# Fitting an antibody to a lysine-rich lectin domain

Lysine poses an awkward problem for a binder. Its tip is charged and comfortable in water, while its stem is greasy and flexible. The site considered here, on the SUEL-type lectin domain of *Arabidopsis thaliana* beta-galactosidase 13, sets several lysines around two valines on a helix, beside a loop bearing glutamine, aspartate and more lysine.

The target sequence: DDVHLTANLKCSGTKKISAVEFASFGNPNGTCGNFTLGSCNAPVSKKVVEKYCLGKAECVIPVNKSTFEQDKKDSCPKVEKKLAVQVKCG

The starting antibody Fv, heavy and light chains: VH: QVQLVQSGAEVKKPGSSVKVSCKASGYTFTSHGISWVRQAPGQGLEYLGIISPYNGNTNYNEKFKGRVTITADKSTSTAYMELSSLRSEDTAVYYCARDNFRDIPGLINLRVWGQGTMVTVSS VL: DVVMTQSPLSLPVTLGQPASISCRSSQSLDDSDGYALVYWFQQRPGQSPRRLIYEVSDRSSGVPDRFSGSGSGTDFTLKISRVEAEDVGVYYCMQDSVSGPTFGQGTKLEIK

Nothing was measured in a lab: every structure and outcome here was computed. A script chose the swaps, and each step was compared with the parent sequence, meaning the best design up to that point. Residues are numbered sequentially along each chain, with antibody residues marked heavy or light.

## Step 1

Heavy Asn100Tyr and heavy Asn109Thr changed two residues in CDR-H3, the third heavy-chain binding loop. The first asparagine had rested on target Gln70 and hydrogen-bonded to target Asp71, and the second had hydrogen-bonded to target Gln70. If tested, the pair was expected to come out level with the parent sequence, which stayed.

The tyrosine lay against target Glu69 and Gln70 and bonded to the former's backbone, while the threonine hardly reached the glutamine. Gains and losses may have cancelled.

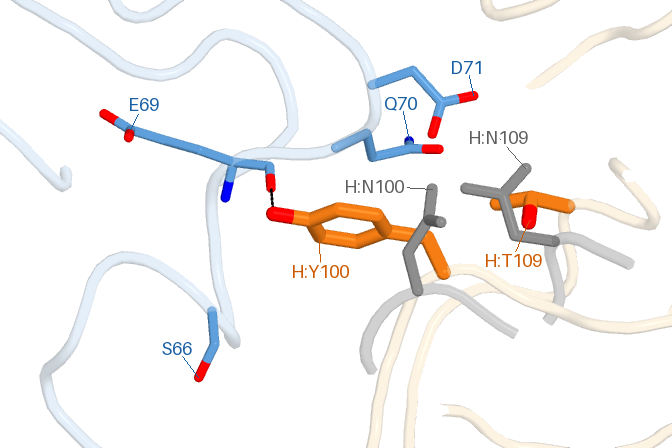
Heavy Asn100Tyr and Asn109Thr, with old side chains gray, new ones orange, and target Ser66, Glu69, Gln70 and Asp71 blue. Dashes in these pictures mark polar contacts in a single prediction; the discussion ignores those that don't recur across predictions.

## Step 2

Heavy Asn100Tyr, beside target Gln70 and Asp71, returned with heavy Tyr54Ser, at a CDR-H2 position lacking any stable target contact. Benchmarked against the parent sequence, the variant ranked lower for predicted binding.

The serine also stayed clear, and the new tyrosine touched target Ser66, Gln70 and Asp71. Light Leu29 lost its backbone hydrogen bond to target Lys47, suggesting a disturbed fit, though neither swap could be singled out.

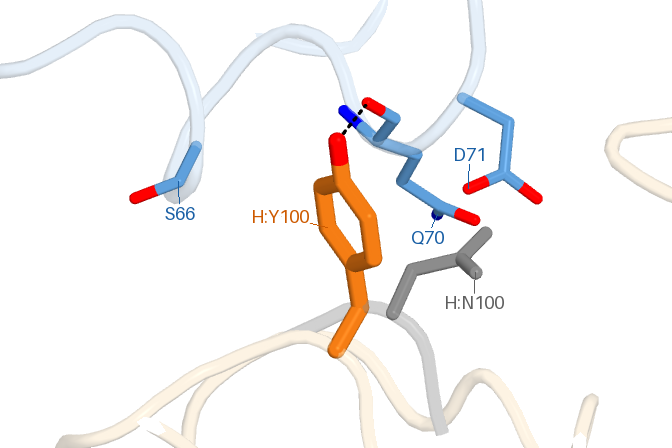
Heavy Asn100Tyr with target Ser66, Gln70 and Asp71.

## Step 3

Heavy Asn100His alone replaced the amide that had contacted target Gln70 and Asp71. This variant was predicted to bind less tightly than the parent sequence.

Its placement on the target was too uncertain for contacts to explain the drop. Histidine can form hydrogen bonds, but it was apparently a poor substitute for asparagine here.

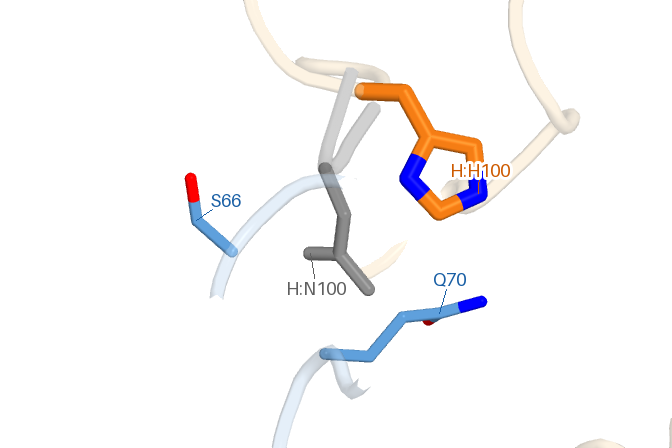
Heavy Asn100His near target Ser66 and Gln70, with the old binder laid onto the new pose.

## Step 4

Heavy Asp103Ile came with light Tyr54Lys. The CDR-H3 aspartate had grazed target Tyr52 and Pro62, while the framework tyrosine had covered target Gln70 and Asp71 and bonded to the backbone of target Lys72. Predicted affinity stood below that of the parent sequence.

The isoleucine met target Pro62 and made a backbone hydrogen bond to target Tyr52, and the lysine formed a salt bridge with target Asp71. These gains perhaps failed to repay the loss of the tyrosine's broader contact.

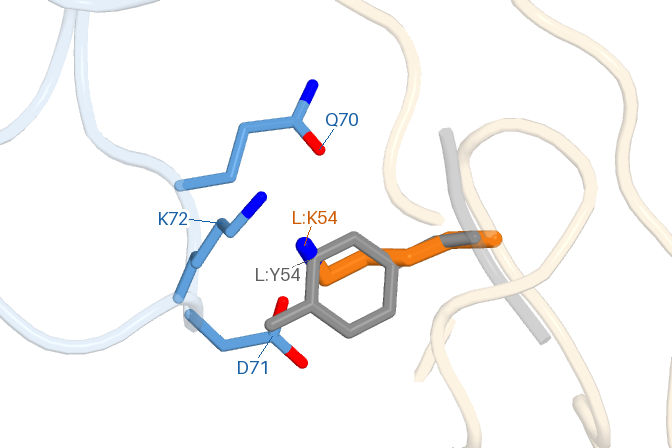
Light Tyr54Lys with target Gln70, Asp71 and Lys72.

## Step 5

Heavy Leu107Glu was paired with light Glu55Asp. The CDR-H3 leucine had nestled among target Val44, Val48, Lys51 and Gln70. The CDR-L2 glutamate had touched target Val44, hydrogen-bonded to Gln70 and paired with Lys72. With both swaps in place, modelled binding was far weaker than for the parent sequence.

No reliable arrangement emerged. Burying a charge against valines is generally costly, and the shorter aspartate may have fallen short of its partners, but both explanations remained conjecture.

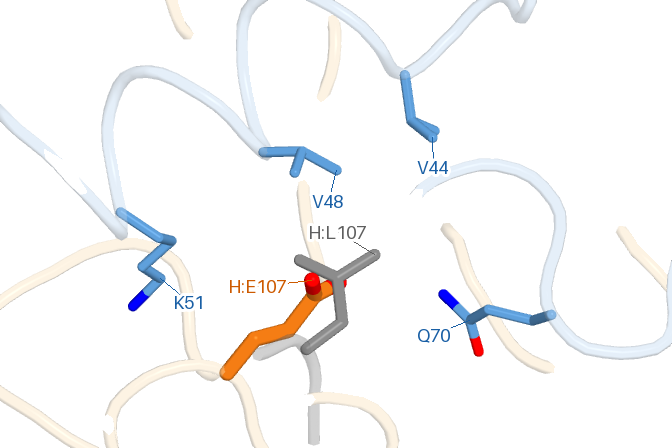
Heavy Leu107Glu with target Val44, Val48, Lys51 and Gln70.

## Step 6

Light Asp58Glu lengthened a CDR-L2 side chain that had formed a salt bridge with target Lys72. The variant was expected to bind less tightly than the parent sequence.

The bridge survived and gained some packing, but heavy Pro105 lost its hold on target Lys51 and Tyr52. One extra methylene may have nudged the antibody enough to cost contacts on the other chain.

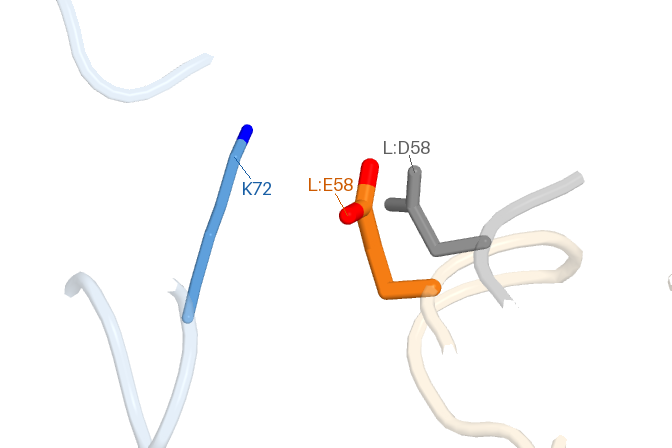
Light Asp58Glu with target Lys72.

## Step 7

Heavy Asn100His, next to target Gln70 and Asp71, was combined with light Leu37Trp, replacing a CDR-L1 leucine that had leaned on target Lys47. The prediction was that, if tested, the pair would finish behind the parent sequence.

The complex could not be modelled with confidence. Since the histidine had been unfavorable alone, the tryptophan's contribution remained unclear.

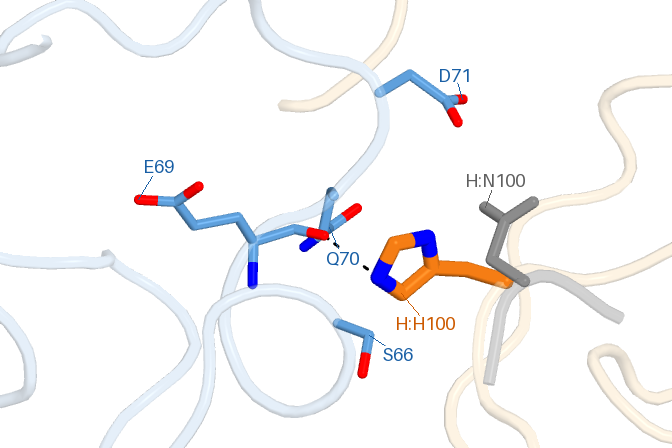
Heavy Asn100His with target Ser66, Glu69, Gln70 and Asp71.

## Step 8

Heavy Leu107Trp enlarged the residue lying among target Val44, Val48, Lys51 and Gln70. Set against the parent sequence, it ranked lower for computed binding.

Tryptophan kept the valines and glutamine and bonded to the backbone of target Thr67, but gave up target Lys51, as did heavy Pro105. The patch seemed to accommodate the large ring only at the expense of neighboring contacts.

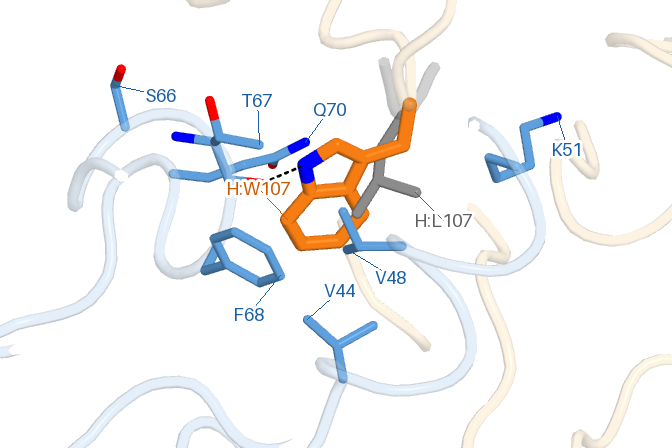
Heavy Leu107Trp with target Val44, Val48, Lys51, Thr67 and Gln70.

## Step 9

Heavy Leu107Trp, facing the target valines, was joined by light Tyr35Leu, at a CDR-L1 position that had rested on target Pro43. This version was predicted to bind far less tightly than the parent sequence.

There was no trustworthy geometry to inspect. The drop exceeded that for tryptophan alone, suggesting that the light-chain ring mattered, at least in this combination.

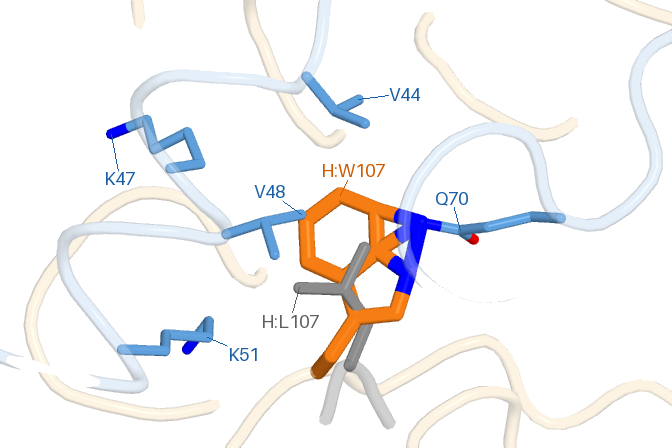
Heavy Leu107Trp with target Val44, Lys47, Val48, Lys51 and Gln70.

## Step 10

Heavy Arg111His in CDR-H3 and light Asp33Tyr in CDR-L1 replaced residues that had formed salt bridges with target Asp71 and Lys46, respectively. Predicted affinity stood level with that of the parent sequence, which was retained.

The antibody shifted. The histidine only brushed target Asp71, while the tyrosine found target Phe22, Leu37 and the backbone of Ala23. Fresh packing, including heavy Ile104 against target Val48 and Lys51, may have offset the losses.

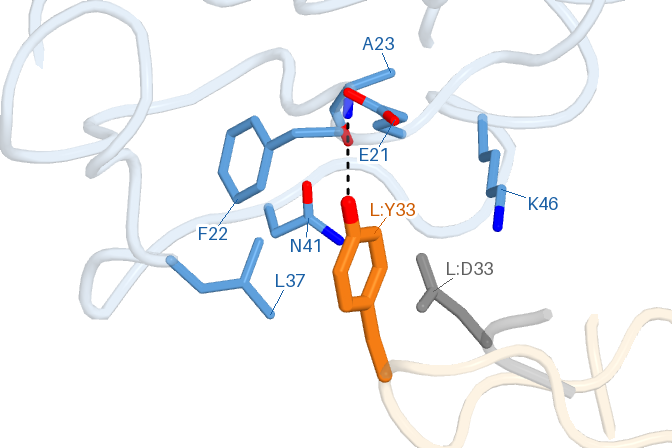
Light Asp33Tyr with target Phe22, Ala23, Leu37 and Lys46.

## Step 11

Heavy Phe101Pro accompanied light Tyr35Phe. The CDR-H3 phenylalanine had scarcely touched target Ser66, and the tyrosine had sat on target Pro43. With these swaps in place, predicted binding was stronger than for the parent sequence, and both were carried forward.

Light Phe35 now contacted target Val44 as well as Pro43, and heavy Asp103 gained a backbone hydrogen bond to target Tyr52. The proline made no lasting contact. Removing a hydroxyl may have suited the nonpolar patch, or proline may have steadied its loop, but the effects could not be separated.

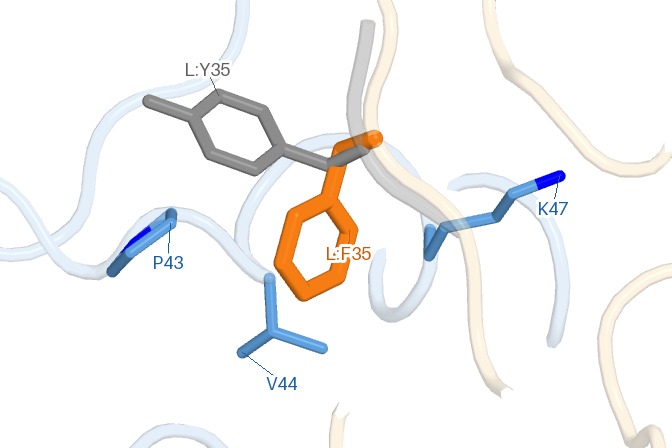
Light Tyr35Phe with target Pro43, Val44 and Lys47.

## Step 12

Heavy Asn109Ser was paired with light Ser97Asp in CDR-L3. The asparagine had packed against and hydrogen-bonded to target Gln70, and the old serine had skimmed target Lys47. Compared with the parent sequence, the variant ranked slightly higher for predicted binding, so both swaps were kept.

Heavy Ser109 made only marginal contact with target Gln70. Light Asp97 took over a backbone hydrogen bond to target Lys51 from light Asp96. Extra negative charge near the lysines might have helped, although no new salt bridge appeared.

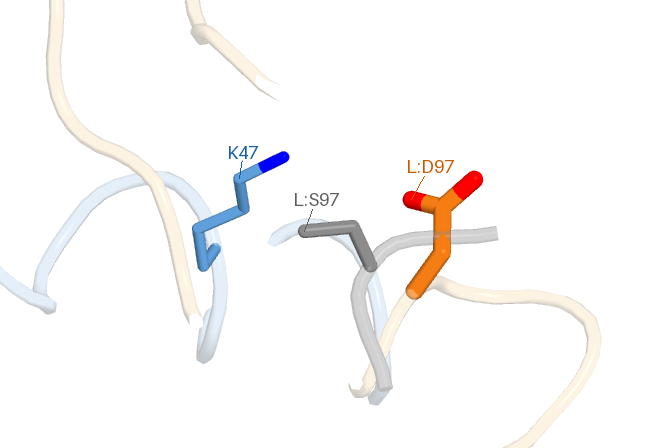
Light Ser97Asp with target Lys47.

## Step 13

Heavy Pro105Gly and heavy Leu107Ile altered CDR-H3, where the proline had lain against target Lys51 and Tyr52 and the leucine against target Val44, Val48, Lys51 and Gln70. If tested, the pair was expected to tie with the parent sequence, and it was not adopted.

Glycine hardly touched the proline's partners and isoleucine lost target Val44. New packing by heavy Pro101 on target Ser66 and heavy Asp103 on target Tyr52 possibly compensated.

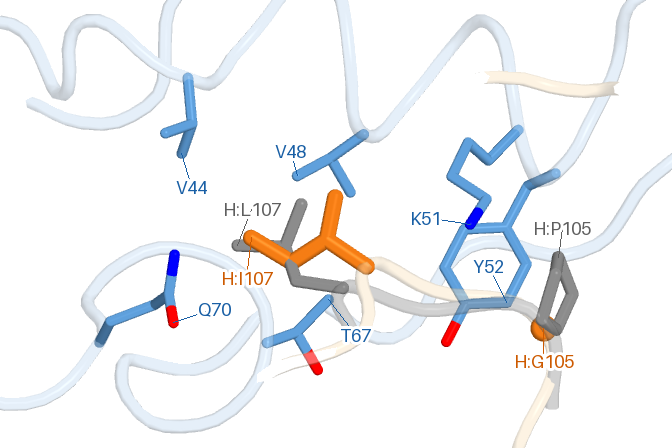
Heavy Leu107Ile and Pro105Gly with target Val44, Val48, Lys51, Tyr52 and Gln70.

## Step 14

Heavy Pro105Gly next came with heavy Gly106Phe. Both old residues had faced target Lys51 and Tyr52, the proline closely and the glycine only glancingly. Benchmarked against the parent sequence, the variant ranked lower for modelled binding.

The phenylalanine reached target Tyr52, but heavy Asp103 lost its backbone bond there. That bond had also vanished in the previous step without a net penalty, so added bulk or an altered loop shape seemed likelier causes.

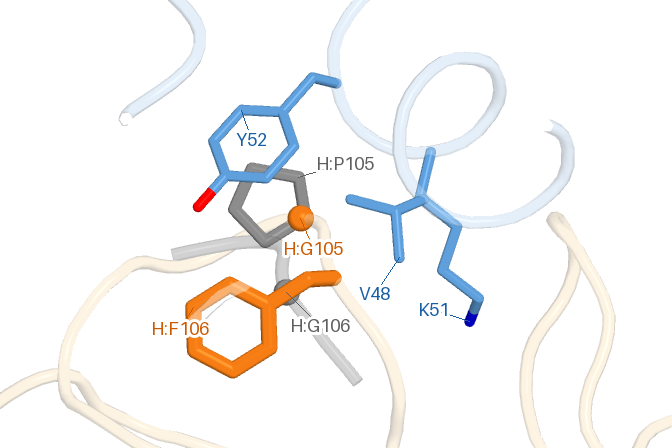
Heavy Pro105Gly and Gly106Phe with target Val48, Lys51 and Tyr52.

## Step 15

Light Asp33Asn neutralized the side chain that had formed a salt bridge with target Lys46. This variant was predicted to bind slightly more tightly than the parent sequence and took its place.

The asparagine had no persistent target contact, so contacts did not explain the gain. Exposed salt bridges often contribute little because water competes for both charges, which may be why this one was dispensable.

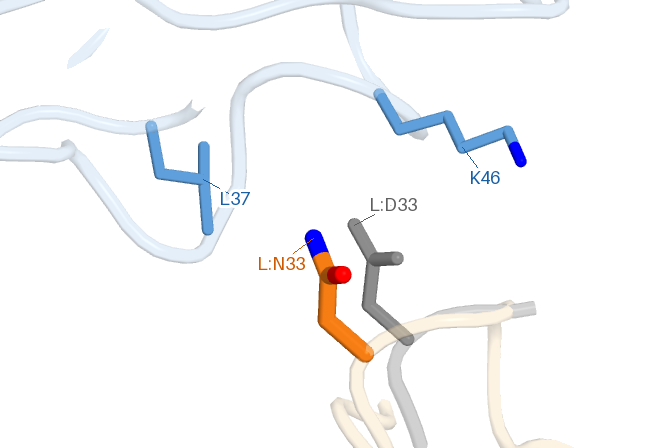
Light Asp33Asn with target Leu37 and Lys46.

## Step 16

Heavy Ile108Trp in CDR-H3 and light Ser60Lys in CDR-L2 replaced residues that had just grazed target Lys51 and Asp71, respectively. Computed affinity stood far below that of the parent sequence.

Neither newcomer held a contact, while light Tyr54 lost its packing on target Gln70 and light Glu55 on target Val44. The tryptophan may have distorted its loop, or the added positive charge may have opposed the target's lysines.

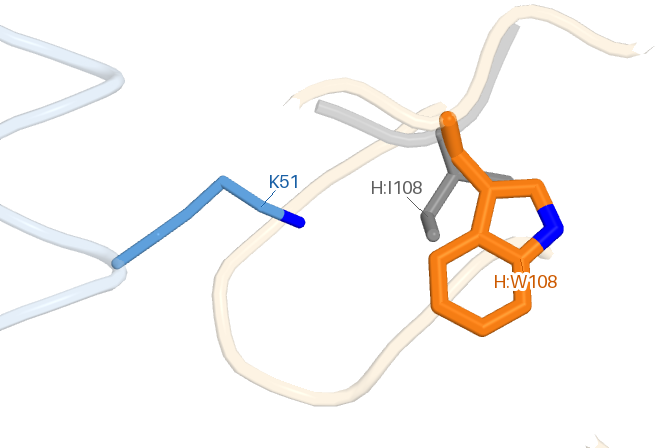
Heavy Ile108Trp with target Lys51.

## Step 17

Heavy Ile108Asp and light Leu37Glu put acids where isoleucine had brushed target Lys51 and leucine had pressed against target Lys47. With both in place, predicted binding was far weaker than for the parent sequence.

The pose was too uncertain to interpret. Acids near lysines look attractive, but the original nonpolar residues may have supported the loops or covered a lysine's stem.

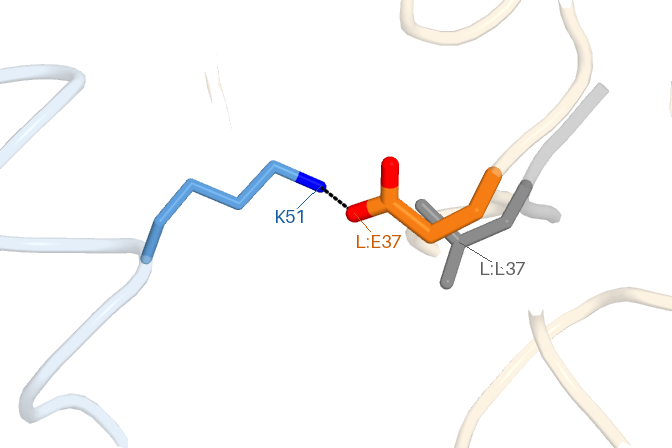
Light Leu37Glu with target Lys51, the old binder laid onto the new pose.

## Step 18

Light Glu55Tyr replaced a glutamate that by now touched target Val44, hydrogen-bonded to target Gln70 and paired with target Lys73. The variant was expected to bind about as well as the parent sequence, which stayed.

The tyrosine lay against target Val44 and Lys72, so ring packing apparently made up for the lost polar bonds.

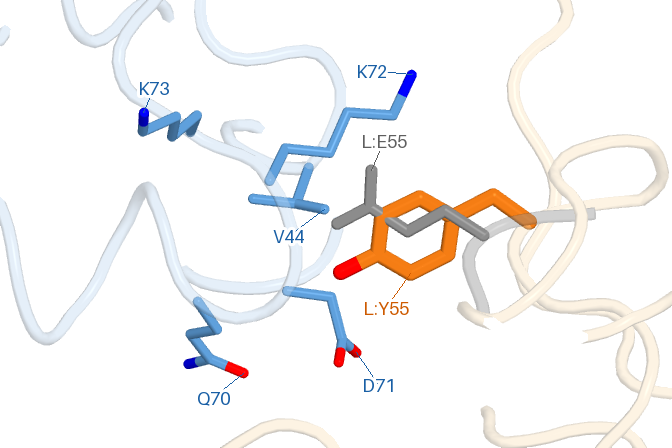
Light Glu55Tyr with target Val44, Gln70, Asp71, Lys72 and Lys73.

## Step 19

Light Tyr54His and light Asp58Tyr replaced the ring covering target Gln70 and Asp71 and the acid paired with target Lys73. If tested, this combination was predicted to trail the parent sequence.

The histidine hydrogen-bonded to target Asp71, and both new rings touched target Lys72. Target Lys73, however, lost its salt bridges to light positions 55 and 58, which may have outweighed the new contacts.

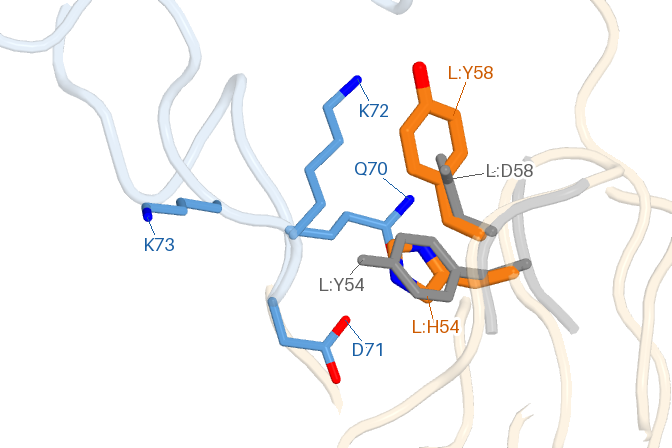
Light Tyr54His and Asp58Tyr with target Gln70, Asp71, Lys72 and Lys73.

## The resulting design

The best design came from step 15 and carried heavy Phe101Pro and Asn109Ser with light Asp33Asn, Tyr35Phe and Ser97Asp. Its predicted binding was far better than the starting antibody's, although confidence in the modelled interface was only moderate.

The final sequence: VH: QVQLVQSGAEVKKPGSSVKVSCKASGYTFTSHGISWVRQAPGQGLEYLGIISPYNGNTNYNEKFKGRVTITADKSTSTAYMELSSLRSEDTAVYYCARDNPRDIPGLISLRVWGQGTMVTVSS VL: DVVMTQSPLSLPVTLGQPASISCRSSQSLDDSNGFALVYWFQQRPGQSPRRLIYEVSDRSSGVPDRFSGSGSGTDFTLKISRVEAEDVGVYYCMQDDVSGPTFGQGTKLEIK

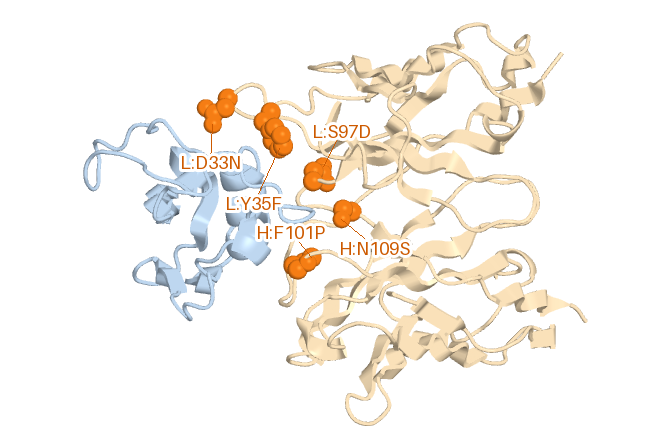
The whole final complex, with the target pale blue, the antibody pale orange and side chains that differ from the start as orange spheres.

## What this target wants

On the helix, the predictions favored moderately sized nonpolar side chains: heavy Leu107 against target Val44 and Val48, and light Leu37 against target Lys47. They also favored a ring at light 35, where phenylalanine, introduced together with heavy Pro101, covered target Pro43 and Val44. Heavy Pro105 and Gly106 supplied backbone hydrogen bonds to target Tyr52 and Lys51, though the proline was replaceable in one pairing.

On the loop, the favored design surrounded target Gln70 with hydrogen bonds from heavy Asn100 and Ser109 and light Tyr39 and Glu55, with light Tyr54 packed alongside. Heavy Arg111 and light Arg51 paired with target Asp71, light Glu55 and Asp58 with target Lys73, and light Asp96 with target Lys51 back on the helix. Not every charge was needed: the predictions tolerated tyrosine at light 55 and slightly preferred asparagine at light 33.

Single swaps argued against histidine at heavy 100, tryptophan at heavy 107 and a longer acid at light 58. Paired swaps argued, less directly, against acids at heavy 107 or light 37 and against replacing heavy Ile108 or light Tyr54. Despite the target's many lysines, the predictions favored keeping a snug nonpolar center, with charged partners placed around it.